# Minibinder design against ribonuclease VapC

Target, ribonuclease VapC from Devosia: MSGFLIDTNVVSETRKRNASPAAMDYLSRLESEHTYISVLTLGELRRGVVAKQATDKIMAAEFQSWLDDIEREYVGRTLTITAEIAHRWGEITSDRTRPVVDSLIAATAIVHGLTVVTRNVRDYQTLGIPVINPWN

Starting binder, 83 residues: QKKKYTRKDLEDFLKLAISDKKLSKSSREYFSFIYSLLKKNKNYKFFFNFLNLEHQYRFFKRIDARGDDDYDFDDFFDFFDRR

In silico complex, binder last:
């Protein structure tokens, strides 16, 4: 399939009052049926919610509500870590230790033929996948 | 069931948010910028669904009522950025 795998830092950017105009403009031009997220993104967002609960329960509850909406919107477009993706991950990380989340996202993109949309292009440079930084 | 929003529904919502004096200037500027993107973007349905503008409006209104326009919001989202 063709499309875009939206990394966590791009998803979270949309919530900021000072969100990058370039990133928001890029996202505004994408077709939703061609955008995907990883289950790992849901996990990262949930981790942020749980960490915030210790200092600001009201704000954490608001972000949990937003995370619930993301899960609902991406039903059918949230990609899991399959055995095929795990095998590909082993292949692309065999040459050296790499950040696990980034390399699993890269393996997901390879298996599904997707372009990664992220601020962290450096993390994907040597993994042989198309990457777009919507910040420019 | 998902609510279906027309382009006019989105424009009306954004005009309301932009003129809401209970929002901070930075929050109103956010919605003004979003409105500019909607006006130049033919694929408005993705734009609204992805952003969830109603949720965003309620969220900003809560933060602005606390009188701290930048503090809690920026601290939270910096946690999500990978360094």
């Amino acid at each position: 399939m063709s499309g875009f795998l939206i990394d966590t830092n791009v998803v979270s950017e949309t919530r900021k009052r000072n969100a990058s105009p370039a990133a928001m403009d890029y996202l505004s031009r994408l077709e939703s049926e061609h955008t995907y997220i990883s289950v790992l993104t849901l996990g990262e967002l949930r981790r942020g919610v749980v960490a915030k609960q210790a200092t600001d329960k009201i704000m954490a509850a608001e972000f949990q509500s937003w995370l619930d909406d993301i899960e609902r919107e991406y039903v059918g477009r949230t990609l899991t870590i399959t055995a095929e993706i795990a095998h590909r991950w082993g292949e692309i990380t065999s040459d050296r230790t790499r950040p696990v989340v980034d390399s699993l996202i890269a393996a997901t993109a390879i298996v599904h033929g997707l372009t990664v949309v992220t601020r962290n292009v450096r993390d994907y440079q040597t993994l042989g996948i198309p990457v777009i930084n919507p910040w420019n | 069931q998902k609510k279906k929003y027309t382009r006019k529904d989105l424009e009306d919502f954004l005009k309301l948010a932009i003129s809401d004096k209970k929002l901070s200037k930075s929050s109103r500027e956010y919605f003004s910028f979003i409105y500019s993107l909607l006006k130049k973007n033919k694929n408005y349905k993705f734009f609204f669904n992805f952003l969830n503008l109603e949720h965003q409006y309620r969220f900003f209104k809560r933060i602005d009522a606390r009188g701290d326009d930048d503090y809690d919001f920026d601290d939270f989202f910096d946690f999500f950025d990978r360094r």

## The site

The site was largely helical, with target R15, K16 and R17 forming a basic stretch near its middle. Binder helix 2 lay against target P21, M24 and S28, and the following loop reached target S32. Helix 3 ran from target T14 and R15 toward target M59, E62 and F63, while helix 4 laid phenylalanines against target S12, L45 and G48.

All structures and effects described here were computed, and none was measured. Each variant was compared with its parent, the best design up to that point. Residues belong to the binder unless marked as the target's.

## Target R15 and the binder's central loop

The first variant combined F33L, N52M, I63V and F73Y. F33 had rested on target P21 and M24, N52 had hydrogen-bonded to target D69, I63 had touched target M59, and F73 had lain against target R15 and K16. Predicted affinity was higher, and this variant became the parent. L33 and V63 kept their partners, and M52 packed against target D69 and I70. Y73 hydrogen-bonded to the backbone of target R15 and leaned on target R17 and F63. Tyrosine can serve polar and nonpolar neighbours at once, but no single substitution could be credited.

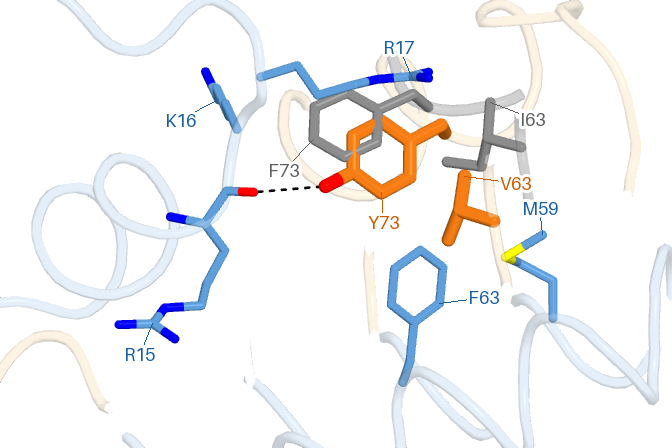
F73Y and I63V near target R15, K16, R17, M59 and F63, with old side chains gray, new ones orange and target residues blue. Only one of the repeated predictions is pictured each time, with dashes for its possible hydrogen bonds; some don't hold up in repeat predictions, and the text doesn't count them.

Y44K changed a loop residue with no lasting target contact, and Q56N shortened a side chain that hydrogen-bonded to target R15 and its backbone. The pair was expected to help and was carried forward. K44 also stayed clear of the target, while N56 bonded to both target R15 and the backbone of target T14. K45 gained a salt bridge to target E33. The shorter amide may have fitted this polar spot better, although an indirect effect of K44 was also possible.

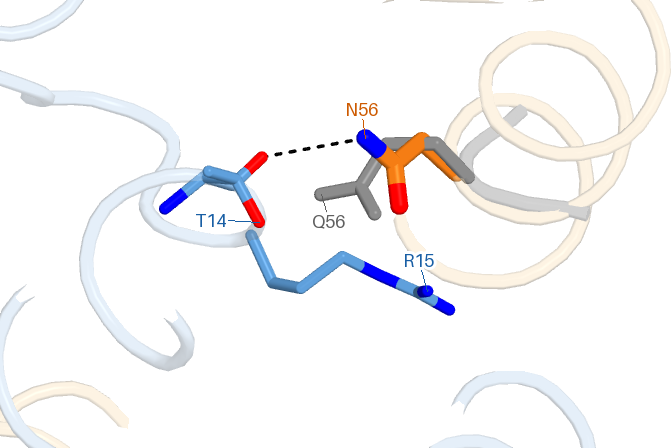
Q56N beside target T14 and R15.

K45M removed that salt bridge, and Y73F took the hydroxyl off the ring lying against target R17 and F63. Predicted affinity was about the same, so the parent stayed. M45 made backbone hydrogen bonds with target E31 and S32, and F73 settled against target K16, F63 and W66. Either the new contacts compensated, or the charge and hydroxyl had contributed little.

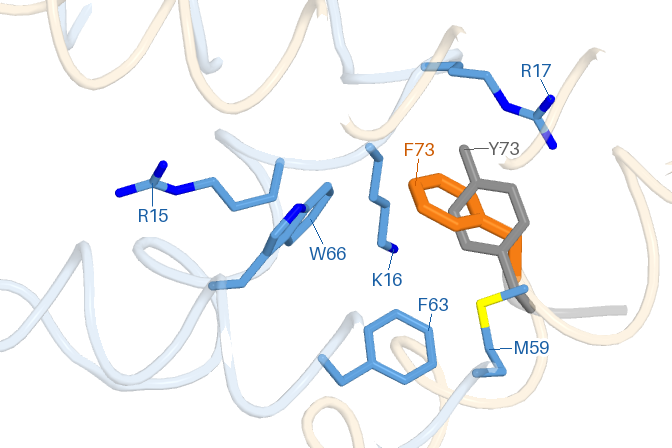
Y73F among target R15, K16, R17, F63 and W66.

F46Y and F48V altered the central loop, where F46 touched target S28 and F48 covered target T14, M24, L27 and S28. These substitutions were expected to hurt and were dropped. Y46 only grazed target S28 and L30, and V48 made no persistent contact. Valine was probably too short to fill the ring's place, though the tyrosine may have shared the blame.

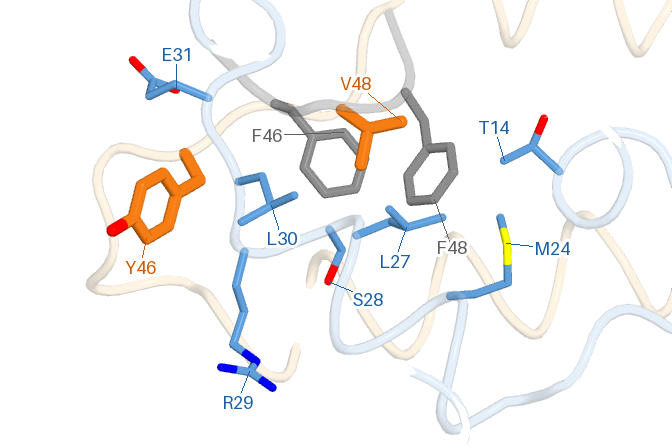
F48V and F46Y near target T14, M24, L27, S28 and L30.

## Helices 3 and 4 and the target's basic stretch

H55K replaced a histidine that hydrogen-bonded to target R15, S65 and D69 and packed on target W66. It came with Y71W, at a position without a regular partner. Predicted affinity hardly moved, and the parent was retained. K55 kept the bond to target S65 and formed a salt bridge with target D69, perhaps offsetting the lost ring packing. W71 remained out of contact.

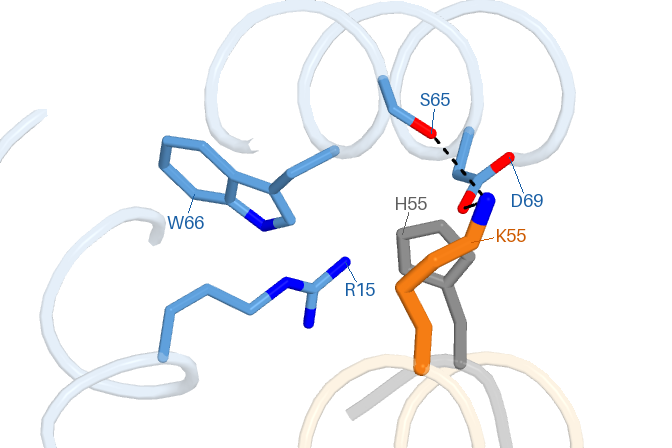
H55K with target R15, S65, W66 and D69.

The next variant carried K40E, M52F, R66A and F77Q. K40 and R66 had formed salt bridges with target D25 and D56, respectively, and M52 had touched target T14. F77 had packed among target S12, R15, K16, F63 and W66. No clear change in affinity was predicted, and the set was not kept. E40 sat near the like charge of target D25, F52 stayed on target T14, A66 lost contact, and Q77 hydrogen-bonded to target S12. The contacts did not explain why so many losses cost so little.

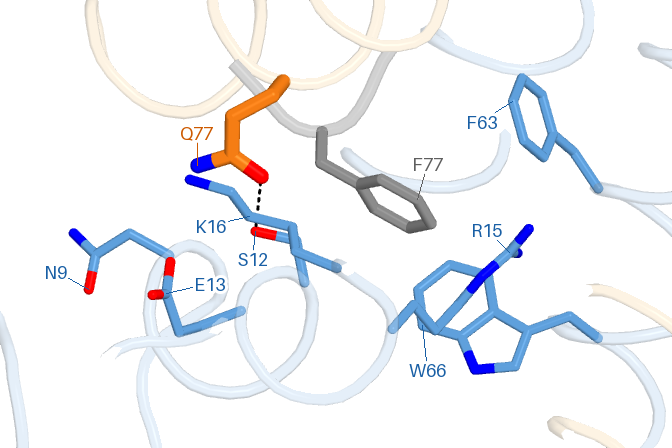
F77Q among target S12, R15, K16, F63 and W66.

F59Y added a hydroxyl to a ring lying on target M59, E62 and F63, while D78E lengthened an acid that brushed target K16. The pair was expected to make little difference, leaving the parent in place. Y59 kept the ring's partners and also reached target R15, whereas E78 had no stable contact. There seemed to be room for the hydroxyl but little reward for it.

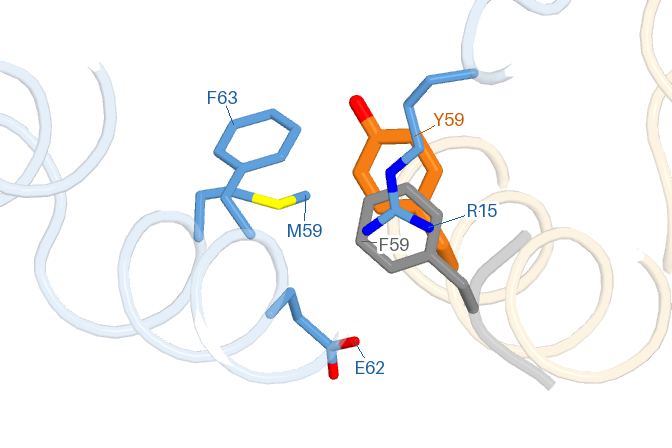
F59Y against target R15, M59, E62 and F63.

N56D put a charge on the amide bonded to target T14 and R15, and F77W enlarged the ring between the target's basic stretch and its W66. Predicted affinity stayed level, and neither was adopted. D56 formed a salt bridge with target R15 and a hydrogen bond to target W66, but lost the backbone bond to target T14, plausibly an even trade. W77 touched the same residues as the phenylalanine had.

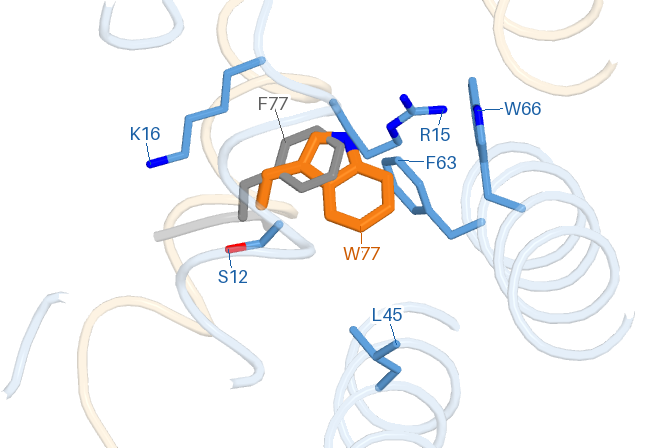
F77W near target S12, R15, K16, F63 and W66.

S27Y and D69E both involved target R17, which S27 packed against and D69 barely reached. Predicted affinity was lower, and the variant was set aside. Y27 still lay on target R17 and E69 made a backbone hydrogen bond to it, but the salt bridge from D64 to that arginine disappeared. The larger side chains may have disturbed an existing pairing.

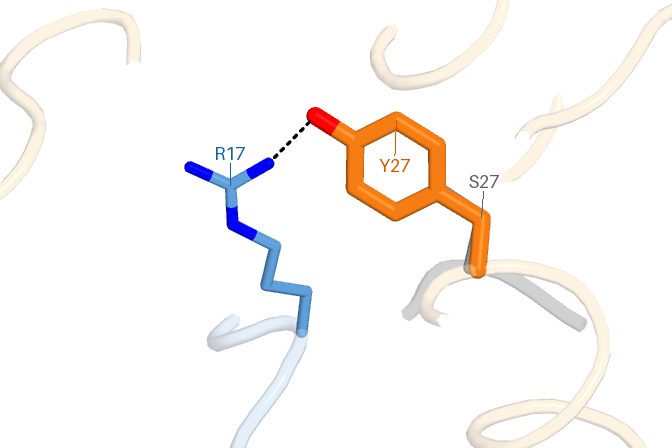
S27Y next to target R17.

N49S shortened a loop residue hydrogen-bonded to target E73, and F59M replaced the ring on target M59, E62 and F63. Together they were expected to help, giving a new parent. S49 scarcely touched target E73, and M59 packed on target E62 and F63. Elsewhere, D74 gained a salt bridge to target R17, M52 met target R15, and F76 met target K52. Since both substituted positions lost contact, the benefit may have come from the helices settling differently around the flexible methionine or smaller serine.

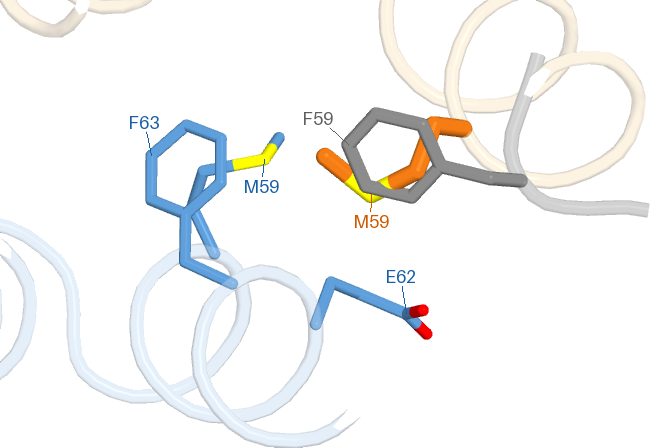
F59M against target M59, E62 and F63.

## Around target W66 and R17

H55Y and F60E changed two rings on helix 3. H55 had packed on target W66 and bonded to target D69, and F60 had spanned target R15, K16 and R17. Predicted affinity was much lower, and both were discarded. Y55 hydrogen-bonded to the backbone of target E62 and F63 and no longer to target D69. E60 formed a salt bridge with target R17 but left target R15 and K16, and N56 lost its bond to target T14. Arginine and lysine have long nonpolar stems, so an acid may have been a poor replacement for a ring covering them. The bulkier tyrosine could also have shifted the helix.

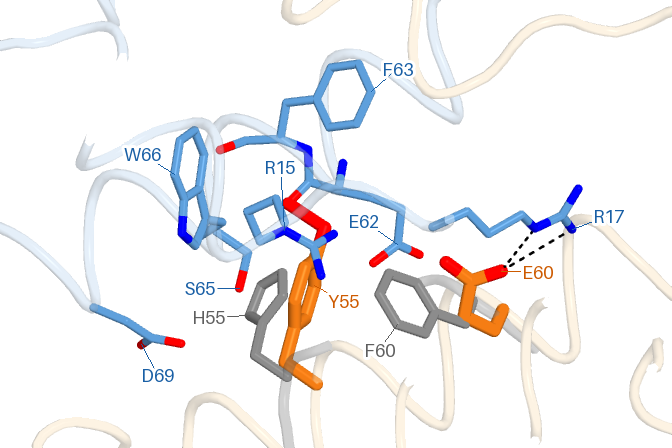
H55Y and F60E near target R15, R17, E62, F63, W66 and D69.

S26A altered a serine at the fringe of target R17, and H55Q replaced the histidine at target W66 and D69. The predicted effect was negligible, so the parent stood. A26 remained marginal, while Q55 bonded to target S65 and packed against target D69. Like lysine, glutamine apparently offered an adequate polar substitute.

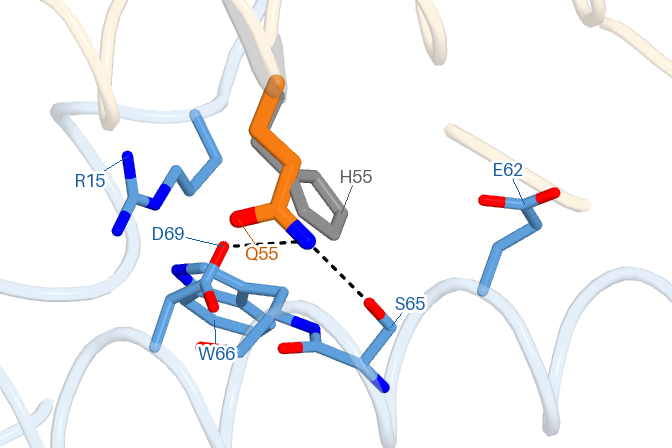
H55Q near target S65, W66 and D69.

S26A, again just within reach of target R17, was then paired with D81S, which removed a salt bridge to target K16. This too was expected neither to help nor to hurt, and was not retained. S81 had no consistent partner. The bridge probably added little, as is common when water competes for both charges.

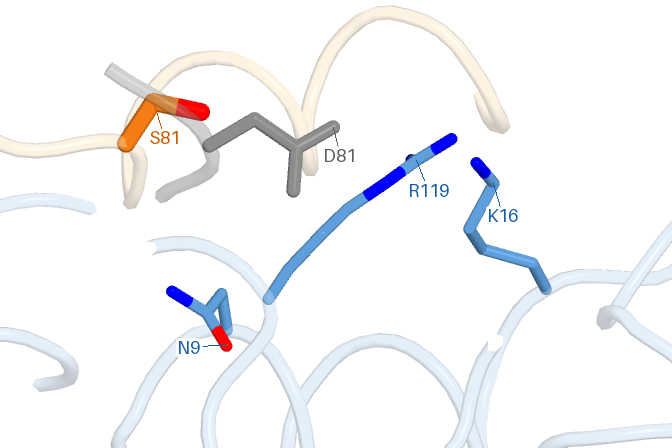
D81S near target N9, K16 and R119.

H55Q, at target W66 and D69, returned with D70G, which removed an acid paired with target R17. Predicted affinity was essentially unchanged, as was the choice of parent. Q55 this time bonded to target R15, S65 and D69, and G70 fell out of contact. D64 and D74 also paired with target R17, which may have made D70 dispensable.

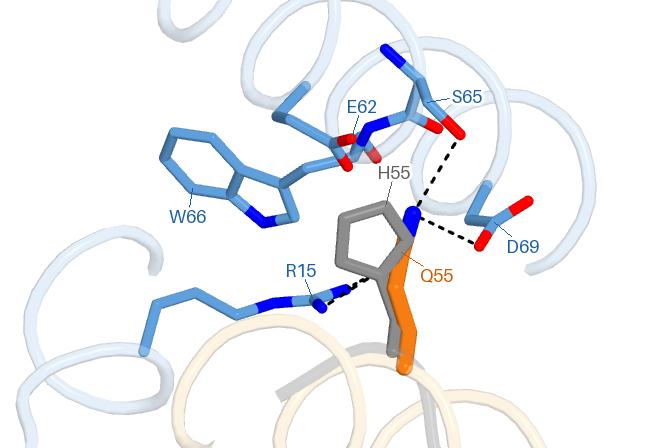
H55Q among target R15, S65, W66 and D69.

## Helix 4 and the rim of the site

L37I, R58M, F80Y and D81S were made together. L37 had touched target M24, D25 and S28, R58 had lacked a steady partner, and D81 had paired with target K16. F80 had nestled among target T8, S12, E44, L45, G48 and W66. The combination was expected to hurt and went no further. I37 lost target S28, and M58 and S81 made no lasting contact. Y80 hydrogen-bonded to target S12 but left target G48 and W66. As D81S had been tolerated earlier, poorer packing at 37 or 80 was the likelier cause.

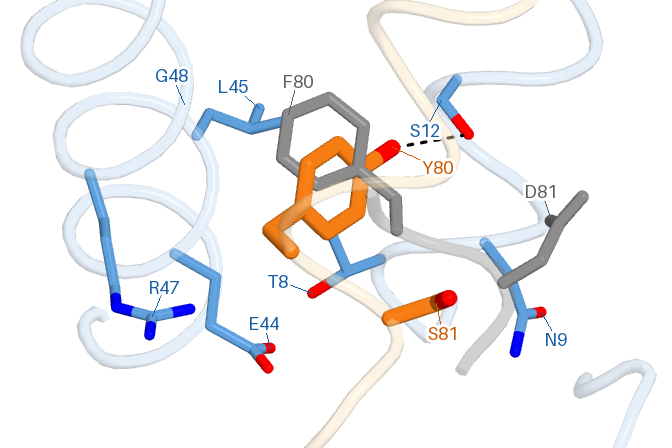
F80Y and D81S near target T8, N9, S12, E44, L45 and G48.

Another variant joined F46E, M59I, D69K and D70G. F46 had rested on target S28, M59 on target E62 and F63, and D70 on target R17, while D69 had no regular partner. Predicted affinity fell, and the parent was kept. E46 only skimmed target S32, I59 lost target F63, K69 made no steady contact, and G70 bonded to target R17 through its backbone. Lost packing at 46 or 59 was a plausible cause, as was the more positive charge near the target's basic stretch.

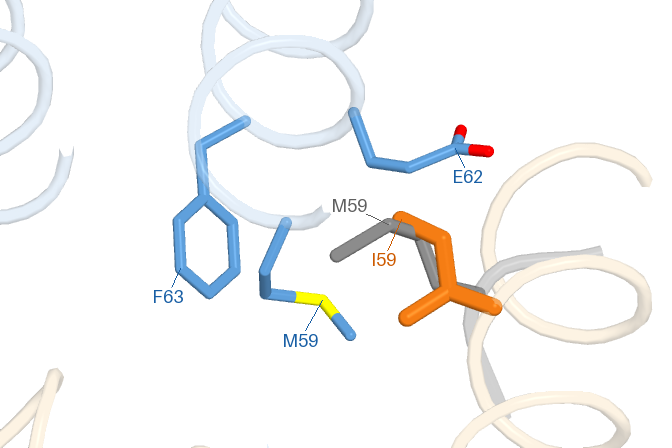
M59I beside target M59, E62 and F63.

R62F and D81S removed salt bridges to target E62 and K16, respectively. Affinity was predicted to be similar, and the pair was not taken up. F62 spread over target I58, M59 and E62, while S81 grazed target N120. Nonpolar packing may have made up for the arginine's charge.

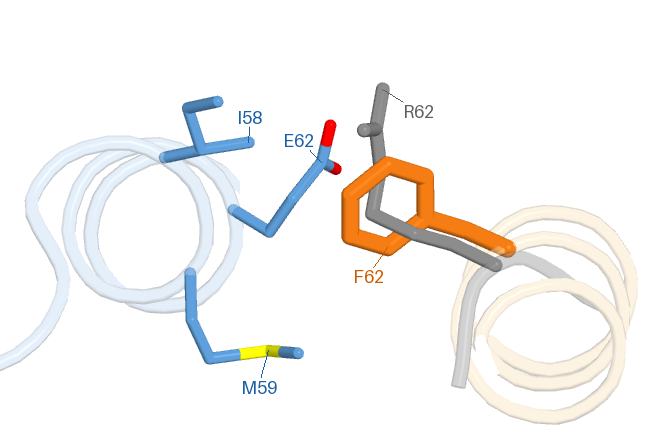
R62F against target I58, M59 and E62.

D70G and D81S together stripped away the acids paired with target R17 and K16. Predicted affinity held steady, and the parent remained. G70 made only slight contact with target R17, as did S81 with target N9 and N120. This supported the inference that both bridges were optional.

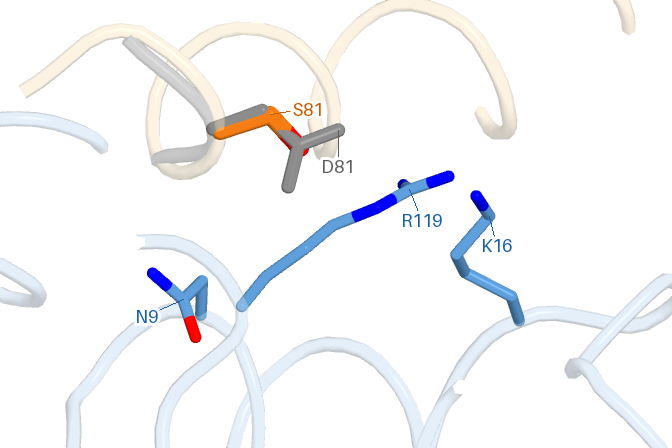
D81S with target N9, K16 and R119.

F76E replaced a ring packed on target G48, K52, F63 and W66, while D81S again removed the bridge to target K16. Little net effect was expected, and neither was carried forward. E76 formed a salt bridge with target K52 and still touched target F63, and S81 brushed target N9 and E44. D78 took over the pairing with target K16. These charge pairs may have balanced the reduced packing along helix 4.

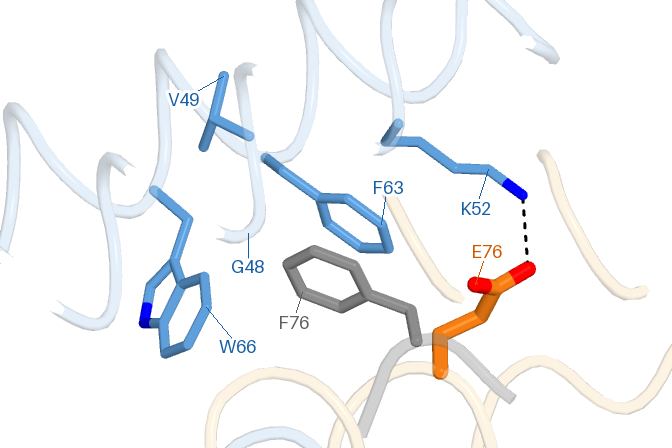
F76E among target G48, V49, K52, F63 and W66.

## The complex

The best design carried F33L, Y44K, N49S, N52M, Q56N, F59M, I63V and F73Y. Its predicted affinity was much higher than that of the starting binder, and its interface was modelled with confidence.

Final sequence: QKKKYTRKDLEDFLKLAISDKKLSKSSREYFSLIYSLLKKNKNKKFFFSFLMLEHNYRMFKRVDARGDDDYDYDDFFDFFDRR

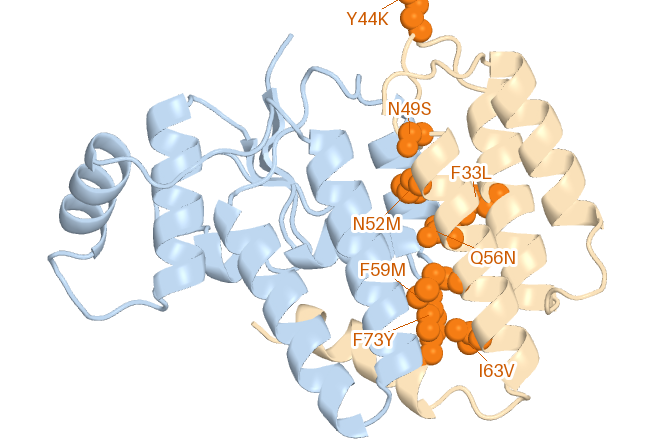
The whole final complex, with the target pale blue, the binder pale orange and side chains that differ from the start as orange spheres.

## What the target wants from a binder

The predictions favored nonpolar cover over several patches: L33 and L37 on target M24, F46 and F48 around target S28, F60 along target R15 to R17, and F80 between target S12 and W66. Variants that shrank F48, branched L37 differently, or added a hydroxyl or charge at 46, 60 or 80 had lower predicted affinity, although each carried other substitutions too.

Near target T14 and R15, a short polar side chain suited position 56. Position 55 accepted histidine, glutamine or lysine, while tyrosine paired with F60E was best avoided. Position 59 did well with methionine and also accommodated rings, all of which reached target F63, unlike isoleucine. Position 73 took either tyrosine or phenylalanine, and 76 and 77 tolerated some polar replacements.

Salt bridges from 40, 45, 62, 66, 70 and 81 appeared replaceable. The predictions favored keeping acids such as D64 near target R17 and avoiding added bulk there, but gave little reason to trade well-seated nonpolar side chains for more charge pairs.